# Antibody variants against a Pseudonocardia DUF3303 protein

The target was a DUF3303 domain-containing protein from Pseudonocardia, or possibly one domain of it.

Target sequence: MLWYCRYKWHSHTTVDALRTRILEQDAAGTNHPERIRGWYDLAGGGAGFMLIDTDEPRELTDMLQPYMDLLTWDVHAVYEQPSYEAIVESFRQRATAE

Starting antibody Fv, numbered sequentially along each chain: VH: QVQLQESGPGLVAPSQSLSITCTVSGFSSPTFLVNWVRQPPGKGLEWLGMILGSGQTVYNSALKSRLSISKDNSKSQVFLKMNSLHTDDTARYYCARLLSRYIDYWGQGTTVTVSS VL: DIVLTQSPASLSASVGETVTITCRASGNIYKYLAWYQQKQGKSPQLLVYYADNLADGVPSRFSGSGSGTQYSLKINSLQPDDFGSYYCQHGHGPPWTFGGGTKLEIK

Structure prediction before any mutation:
């Protein structure tokens, strides 16, 4: 299951605090980098999002909760669309079946 | 320069407790972590556990019930305690610096012999 | 817990030979594997991290490789200083575990 995990830094979050937390959680084994399918920062900083692939909600909690004093998370279940051509063809088929 | 120095009891009786002190210098937590590894005579390496900058601990699953790791940041010291010793706990005990997931500096180790 | 199986347990070789030591993991460790060298009576030293990155000061005759569950350490043109014990260690997630070791002896 694919999860869209947007984060925003809290107003007092520093680069050093976040970098340090990432290293601590990496050592603790809670970051699960094998589950990260994408990680994007805003070019201006202070926010970004991750695409996380896990079927275990507890694993998602373990990845995100250790950062909640530094980041605010906005989390949504998502699914990958097929190619543009595949999705348009699917809509054509539905239209002709009605 | 990075230094880690272990200080332990040398000889300990079975069923007693082991306490080892690691004194560190030349690096700052929480970027670099201290972990413990032991090596029985003529045998391989066994990871024991670590303590994070936050004070959170992670232990070897088989030894978890007997292990306690703590620290005193004001003295730059990390402590290993192991209860209910057996003769199989005879080993050289290392404290070592963990960067991310790998050990990049090792102390000299201290030998602990568990014998009557 | 991930179990690491090193092979061979011991190996005899001559100076100038090339040797390969293997480490098999009981599950995918995603290249989070390190190699350590331990000379007789000394503490271990890091050789390789993240499967194929040499630690600072390690000669280029050492190389690591692998992915998934299969990893190797290769030592080209063995030198007298290379004899000792070698250990793999996984860093995928705690608990960290070590392989059983490979003793490399002069022939």
């Amino acid at each position: 299951m694919l999860w869209y995990c947007r984060y925003k830094w809290h107003s007092h979050t520093t680069v050093d605090a976040l970098r340090t937390r990432i290293l601590e959680q990496d050592a603790a084994g809670t970051n699960h980098p094998e589950r990260i399918r994408g990680w994007y920062d805003l070019a201006g900083g202070g926010a970004g999002f991750m695409l996380i692939d896990t079927d275990e909600p507890r694993e998602l909690t373990d990845m995100l909760q250790p950062y909640m004093d530094l980041l605010t998370w906005d989390v949504h279940a998502v699914y990958e669309q097929p190619s543009y051509e595949a999705i348009v063809e699917s809509f054509r088929q539905r239209a002709t079946a009605e | 320069q990075v230094q880690l120095q272990e200080s332990g009891p040398g000889l300990v009786a079975p069923s007693q407790s082991l306490s080892i002190t690691c004194t560190v210098s030349g690096f700052s937590s929480p970027t670099f972590l201290v972990n413990w590894v032991r090596q029985p005579p003529g045998k391989g390496l066994e990871w024991l556990g670590m303590i994070l900058g936050s004070g959170q601990t992670v232990y070897n699953s088989a030894l978890k019930s007997r292990l306690s790791i703590s620290k005193d940041n004001s003295k730059s010291q990390v402590f290993l305690k192991m209860n209910s010793l057996h003769t199989d706990d005879t080993a050289r005990y290392y404290c070592a610096r963990l960067l991310s997931r790998y050990i990049d500096y090792w102390g000299q180790g201290t030998t602990v012999t568990v014998s009557s | 817990d991930i179990v690491l199986t090193q092979s061979p347990a011991s190996l005899s070789a001559s100076v100038g030979e090339t040797v390969t030591i293997t480490c098999r993991a009981s599950g995918n460790i995603y290249k989070y594997l390190a190699w350590y060298q331990q000379k007789q009576g000394k503490s271990p030293q890091l050789l390789v991290y993240y499967a194929d990155n040499l630690a600072d000061g390690v000669p280029s005759r050492f190389s690591g490789s692998g992915s998934g569950t299969q990893y190797s350490l290769k030592i080209n043109s063995l030198q007298p200083d290379d004899f000792g014990s070698y250990y793999c260690q996984h860093g995928h997630g705690p608990p960290w575990t070590f392989g059983g070791g490979t003793k490399l002896e002069i022939k």

All structures and outcomes below were predicted computationally, and none has been tested experimentally.

## 1. Heavy-chain S28T and V58F

Neither S28 in CDR-H1 nor V58 in CDR-H2 touched the target consistently. With both swapped, predicted affinity increased, and the mutant became the best design so far. T28 made no steady contact, but F58 reached the target's T30. Light-chain P94 shifted from target G29 to T30, while heavy-chain R101 and light-chain W96 gained hydrogen bonds to the backbone of target A27 and A28, respectively. The larger ring plausibly bridged a gap, although its effect was not isolated.

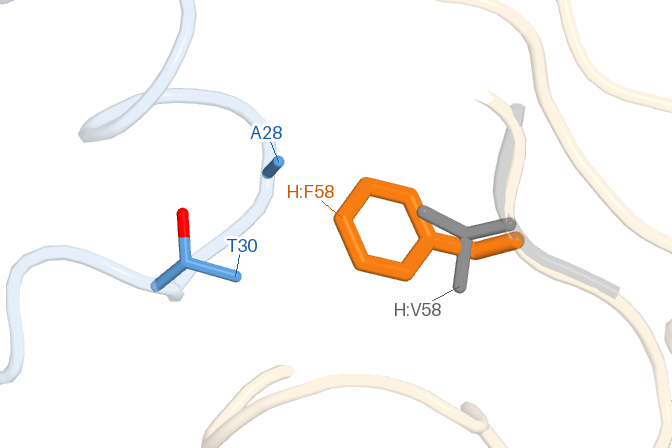
Heavy-chain V58F near target A28 and T30, with the old binder superimposed on the new pose (old side chain gray, new orange, target blue). Dashes in these pictures mark polar contacts in a single prediction; only those that persist from model to model count as bonds in the text.

## 2. Heavy-chain L33M and R101K

L33 in CDR-H1 lay against the target's A27 and A28. R101 in CDR-H3 formed a salt bridge with target D26, hydrogen-bonded to the D26 and A27 backbone, and touched G29. This mutant was predicted to bind more tightly, and both swaps were kept. M33 now rested on target E24, and K101 preserved the arginine's interactions. Light-chain H92 and G93 gained hydrogen bonds to target H32 and G29, respectively. Flexible methionine may have fitted the helix better, while lysine retained the charge that D26 attracted.

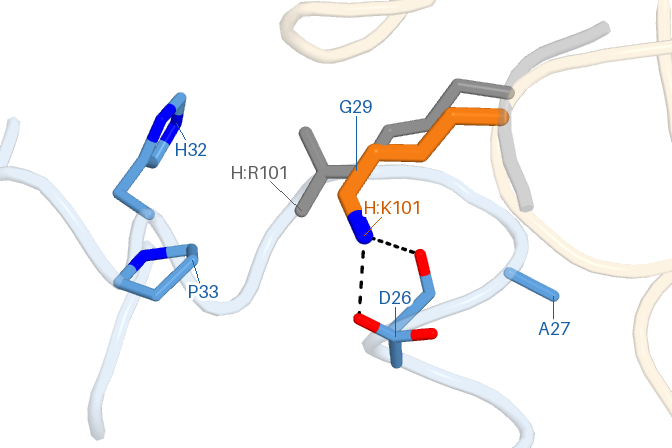
Heavy-chain R101K beside target D26, A27 and G29.

## 3. Heavy-chain M50E and light-chain W96Y

M50 in CDR-H2 and W96 in CDR-L3 both covered the target's A28, and W96 also hydrogen-bonded to its backbone. Predicted affinity was far lower, and the mutant was discarded. No reliable complex emerged. Burying a charge against an alanine and removing the indole's hydrogen-bond donor could each have been costly.

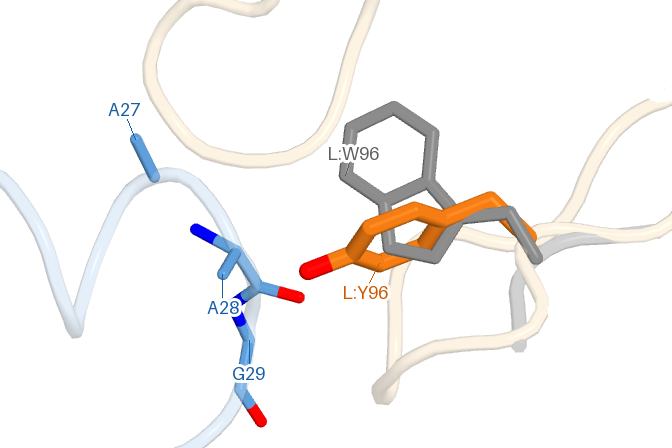
Light-chain W96Y, overlaid on the earlier pose, near target A27, A28 and G29.

## 4. Heavy-chain P30K and L52F

P30 in CDR-H1 had no lasting contact, whereas L52 in CDR-H2 sat against target E24 and A28. The mutant was expected to be a much weaker binder than the best design so far. K30 made no steady contact and F52 kept the leucine's partners, but heavy-chain F58 lost target T30. The ring may have crowded CDR-H2, though so small a change in contacts hardly explained the drop.

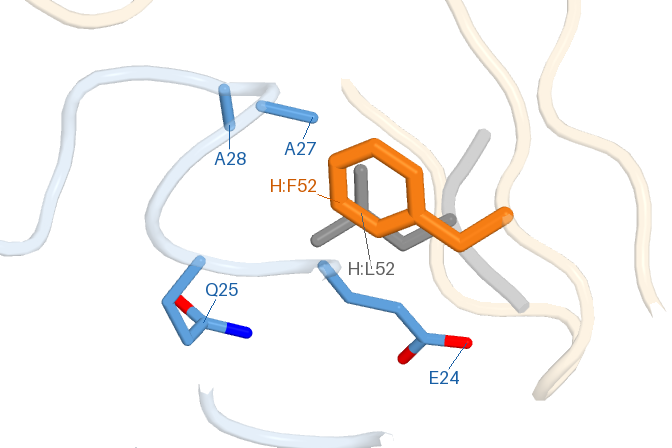
Heavy-chain L52F near target E24 and A28.

## 5. Heavy-chain M33R and L99F

M33 leaned on the target's E24, and L99 in CDR-H3 grazed A27. Predicted affinity decreased, so neither swap was retained. R33 nevertheless formed a salt bridge with E24 and touched A27, and the heavy-chain G53 backbone also bonded to E24. F99 remained peripheral. The new ion pair may not have repaid the cost of stripping water from arginine, or the phenylalanine may have been unfavorable.

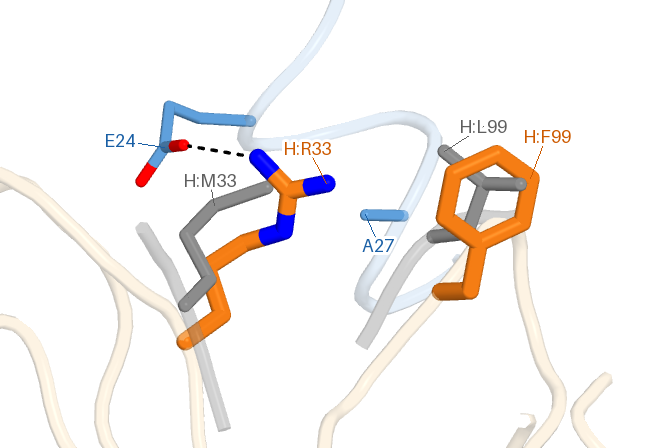
Heavy-chain M33R and L99F near target E24 and A27.

## 6. Heavy-chain S54A and light-chain G91D

S54 in CDR-H2 hydrogen-bonded through its backbone to target E24, while G91 in CDR-L3 only skimmed A28 and G29. The mutant was predicted to bind more weakly and was set aside. A54 lost that bond, and D91 added no firm contact. Heavy-chain M33 slid from target E24 to A27 and A28, L98 left A27, and K101 lost its salt bridge to D26. The aspartate may have competed for the lysine, or either swap may have shifted the loops.

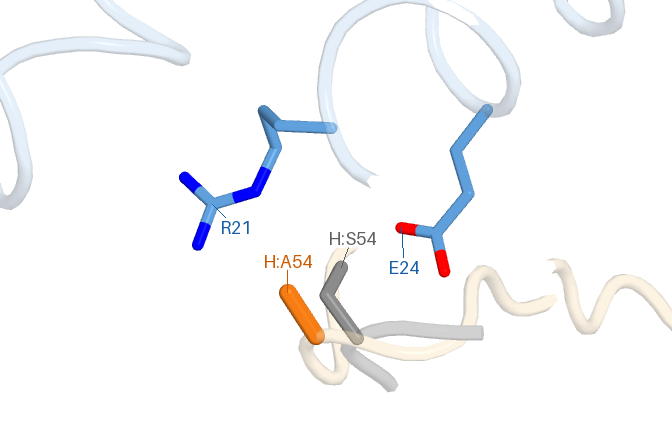
Heavy-chain S54A near target R21 and E24.

## 7. Heavy-chain P30S and S100A

P30 had no regular partner, and S100 in CDR-H3 brushed the target's D26 and A27. Predicted affinity was essentially unchanged, and the best design so far stood. Both new residues were as uninvolved as the old ones, suggesting that neither the proline ring nor the serine hydroxyl was essential.

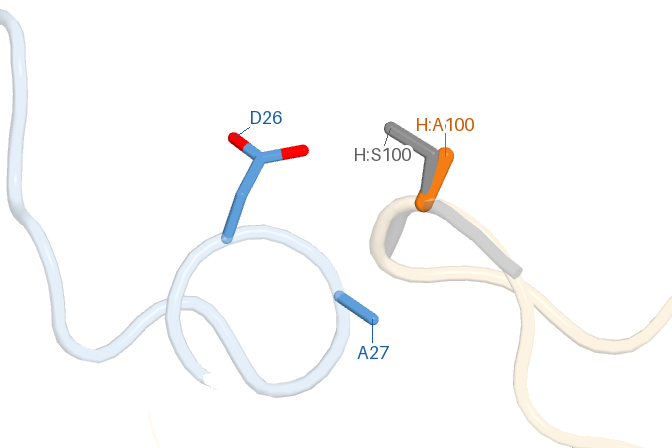
Heavy-chain S100A near target D26 and A27.

## 8. Heavy-chain S100P and K101Y

S100 lay at the edge of the contact, next to K101 and its salt bridge with target D26. Swapping both lowered predicted affinity sharply, and the mutant was dropped. P100 settled against target A27. Y101 hydrogen-bonded to D26 and kept the A27 and G29 contacts, but lost the salt bridge and the bond to the D26 backbone. A neutral hydroxyl was probably a poor substitute for a charge, and proline may also have strained the loop.

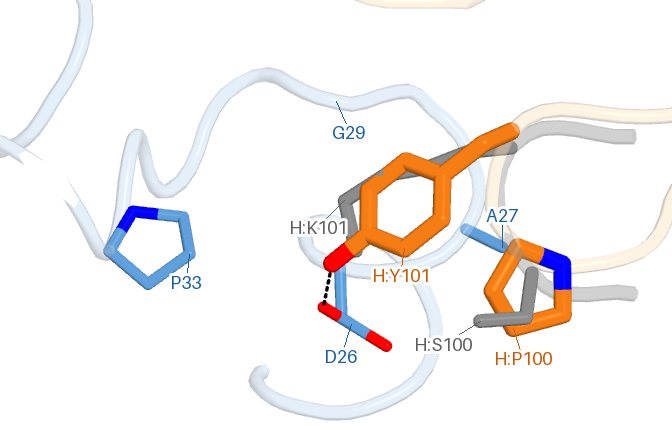
Heavy-chain K101Y and S100P near target D26, A27 and G29.

## 9. Heavy-chain K101H and light-chain G91H

K101 paired with the target's D26, and G91 lay just beside A28 and G29. This mutant was expected to be a weaker binder and was not pursued. H101 made hydrogen bonds to D26, but the salt bridge, the A27 backbone bond and the G29 contact disappeared. H91 gained no firm contact. Histidine is mostly uncharged at neutral pH, so the result again suggested a need for positive charge at 101, with bulk at 91 a possible second cause.

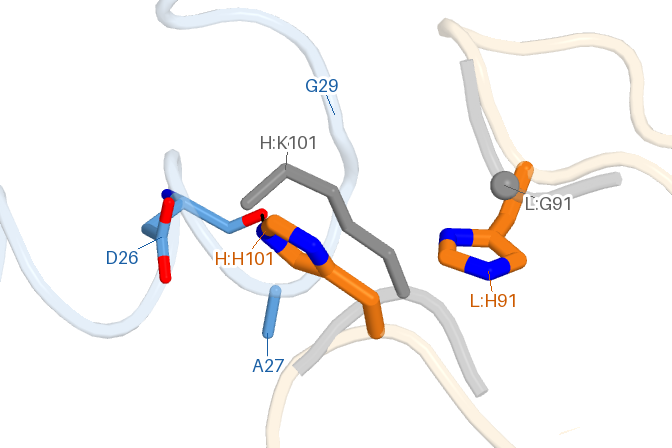
Heavy-chain K101H and light-chain G91H near target D26, A27 and G29.

## 10. Heavy-chain M50F and light-chain G91P

M50 rested on target A28, which G91 approached only lightly. Predicted affinity fell steeply, and both swaps were rejected. The new residues kept the same partners, and the heavy-chain G53 backbone even gained a bond to target E24, so the contacts did not explain the loss. A rigid ring at 50 or a constrained backbone at 91 may have fitted poorly.

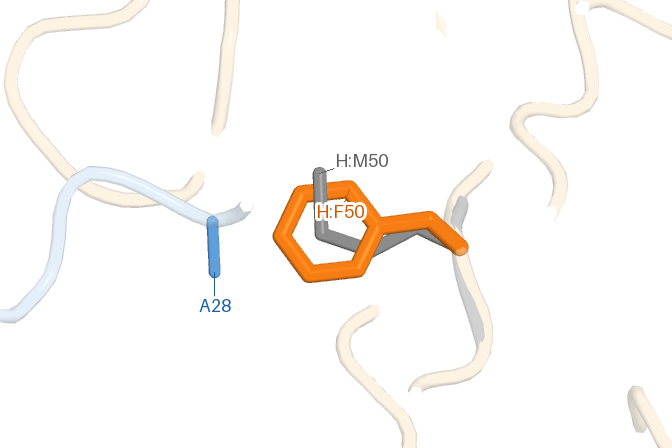
Heavy-chain M50F beside target A28.

## 11. Heavy-chain P30S and M33R

Of these CDR-H1 residues, only M33 had a steady contact, with target E24. The mutant was predicted to bind far more weakly and was abandoned. It could not be placed confidently on the target. Since P30S had been tolerated in mutant 7 and M33R had accompanied a loss in mutant 5, arginine was the likelier cause.

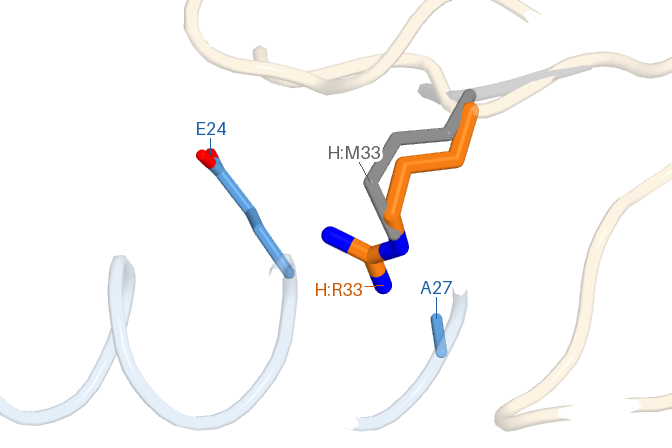
Heavy-chain M33R, overlaid on the earlier pose, near target E24 and A27.

## 12. Heavy-chain L52Y and S54N

L52 contacted the target's E24 and A28, and the S54 backbone bonded to E24. Predicted affinity was much lower, leaving the best design so far in place. No dependable pose was obtained. As in mutant 4, an aromatic ring at 52 may have been too large, although asparagine could also have altered the CDR-H2 turn.

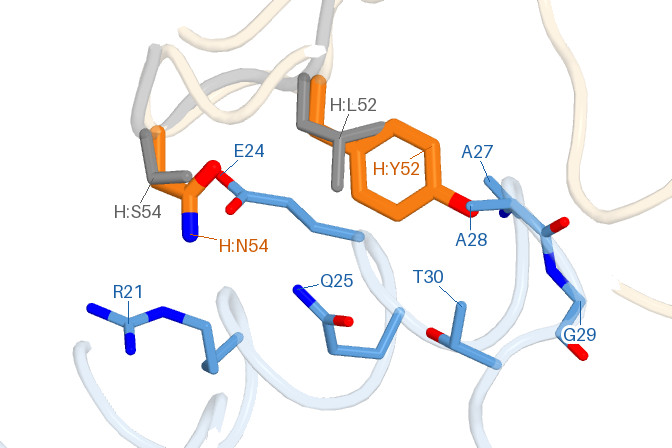
Heavy-chain L52Y and S54N, overlaid on the earlier pose, near target E24, Q25 and A28.

## 13. Light-chain H92L and P94W

In CDR-L3, H92 hydrogen-bonded to target H32 and E34, and P94 lay against T30. A far weaker binder was expected, and neither swap was kept. The binding mode became uncertain. Leucine cannot make the histidine's side-chain hydrogen bonds, and tryptophan may have overfilled the space beside T30.

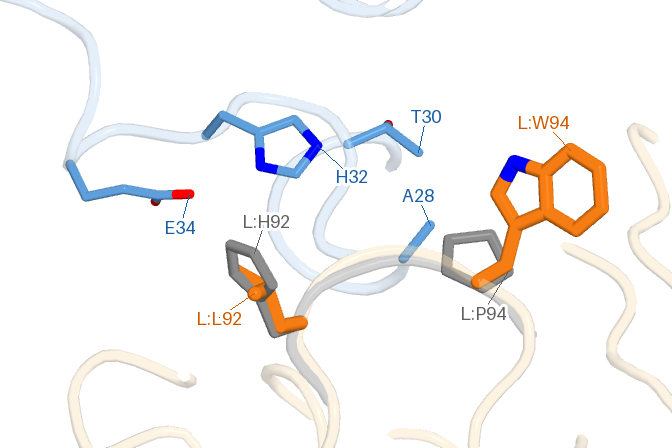
Light-chain H92L and P94W near target T30, H32 and E34.

## 14. Light-chain Y30L and G93F

Y30 in CDR-L1 touched the target's E34, and G93 in CDR-L3 shared a backbone hydrogen bond with G29. Predicted affinity decreased, and the mutant was passed over. L30 still touched E34. F93 lost the backbone bond and lay against target H32, which light-chain H92 no longer reached. The ring apparently displaced a polar contact, though losing the tyrosine may also have mattered.

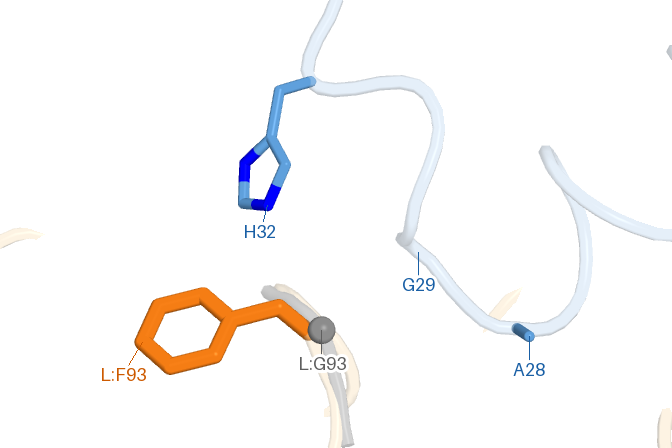
Light-chain G93F near target G29 and H32.

## 15. Heavy-chain L52N and L99W

L52 covered target E24 and A28, while L99 had only a glancing contact with A27. The mutant was predicted to bind much more weakly and was discarded. Its position on the target was unresolved. Asparagine would have removed nonpolar cover from A28, and tryptophan may have been too bulky for CDR-H3.

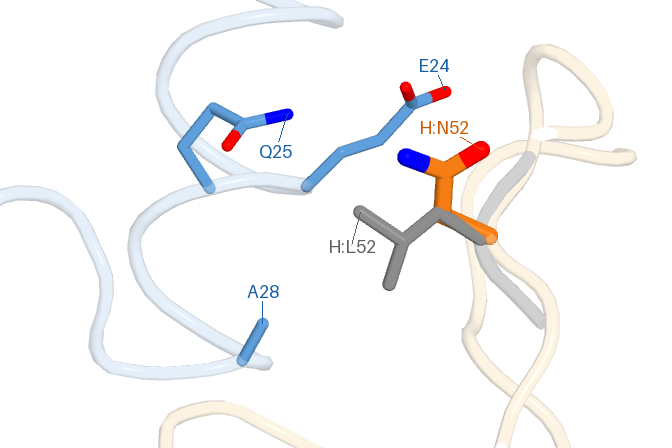
Heavy-chain L52N, overlaid on the earlier pose, near target E24, Q25 and A28.

## 16. Light-chain Y30M and G91L

Y30 sat on the target's E34, and G91 bordered A28 and G29. Predicted affinity dropped substantially, so the best design so far was retained. M30 kept the E34 contact, and L91 only brushed G29. However, light-chain H92, G93 and W96 lost their hydrogen bonds to target H32, G29 and A28, respectively. A side chain at 91 may have distorted CDR-L3, consistent with the losses in mutants 6, 9 and 10.

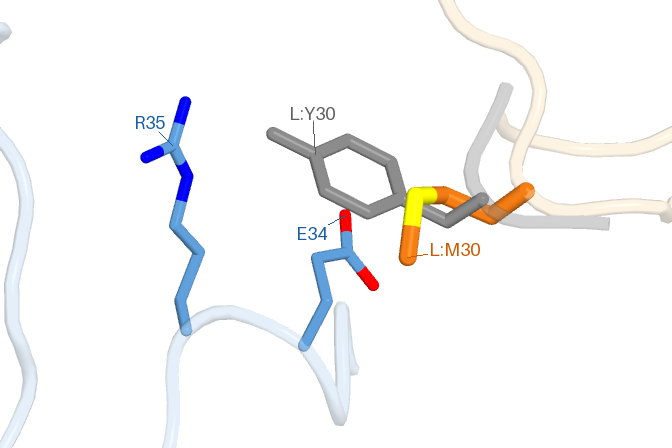
Light-chain Y30M near target E34 and R35.

## 17. Heavy-chain L99K and K101R

L99 grazed target A27, and K101 held the salt bridge to D26. Predicted affinity was higher, and this mutant became the best design so far. R101 kept the salt bridge and backbone bonds, while K99 remained marginal. Light-chain H92 and G93 lost their bonds to target H32 and G29, so the contacts did not account for the gain. Extra positive charge near acidic E24 and D26 may have helped, but neither swap was tested alone.

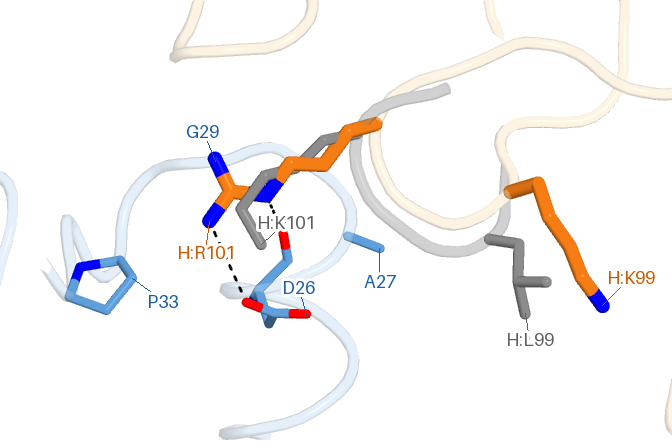
Heavy-chain K101R and L99K near target D26, A27 and G29.

## 18. Heavy-chain M33H and K99L

M33 rested on the target's E24, and K99 lightly touched A27. The mutant was expected to be a much weaker binder and was rejected. H33 still touched E24, which gained contacts with heavy-chain L52, G53 and S54. L99 had no steady contact, and light-chain W96 lost its bond to target A28. A rigid ring at 33 may have shifted the interface, or the charge at 99 may have been missed.

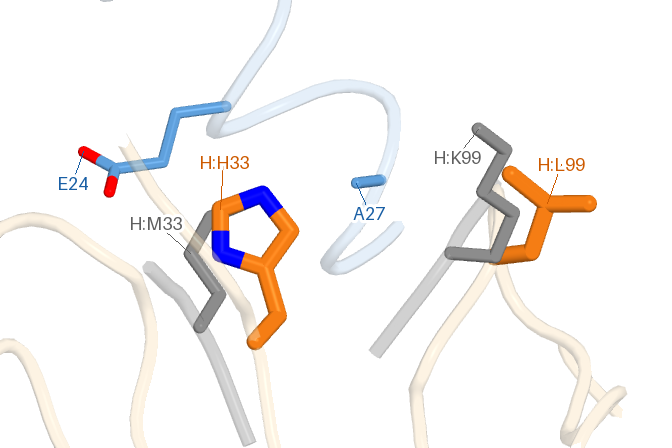
Heavy-chain M33H and K99L near target E24 and A27.

## What the predictions favored

Mutant 17 was the best overall and was predicted to bind far more tightly than the starting antibody. It carried heavy-chain S28T, L33M, V58F and L99K, with R101 restored.

Final sequence: VH: QVQLQESGPGLVAPSQSLSITCTVSGFTSPTFMVNWVRQPPGKGLEWLGMILGSGQTFYNSALKSRLSISKDNSKSQVFLKMNSLHTDDTARYYCARLKSRYIDYWGQGTTVTVSS VL: DIVLTQSPASLSASVGETVTITCRASGNIYKYLAWYQQKQGKSPQLLVYYADNLADGVPSRFSGSGSGTQYSLKINSLQPDDFGSYYCQHGHGPPWTFGGGTKLEIK

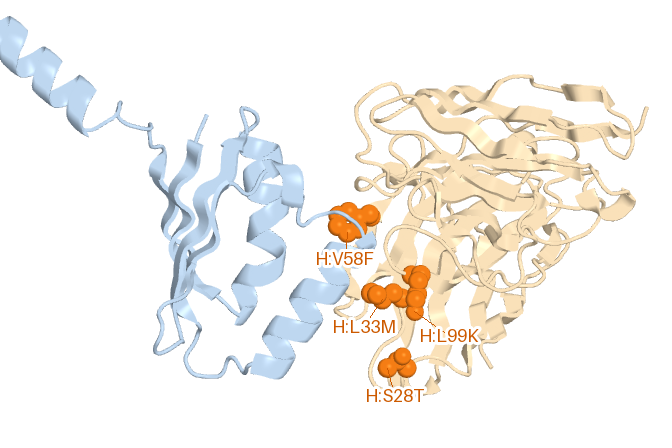
The final complex, with the target pale blue, the binder pale orange and side chains differing from the start as orange spheres.

The predictions favored a positive side chain, arginine or lysine, at heavy-chain 101, facing target D26. They favored nonpolar cover for the helical A27 and A28, supplied by heavy-chain M50, L52 and L98 and by light-chain W96, which also bonded to the A28 backbone. Target E24 was best met by flexible heavy-chain M33 and the S54 backbone. Heavy-chain F58 and light-chain P94 covered the loop residue T30, while polar light-chain H92 engaged H32 and, with Y30, E34. Lysine at heavy-chain 99 may have added useful charge.

The predictions disfavored neutral residues at heavy-chain 101, arginine or histidine at 33, aromatic or polar replacements at 50 and 52, and large rings at 99. They also argued against replacing light-chain G91 or adding bulk at light-chain 93 and 94. Because swaps were made in pairs, these preferences remained inferences, and an added salt bridge or hydrogen bond did not guarantee higher predicted affinity.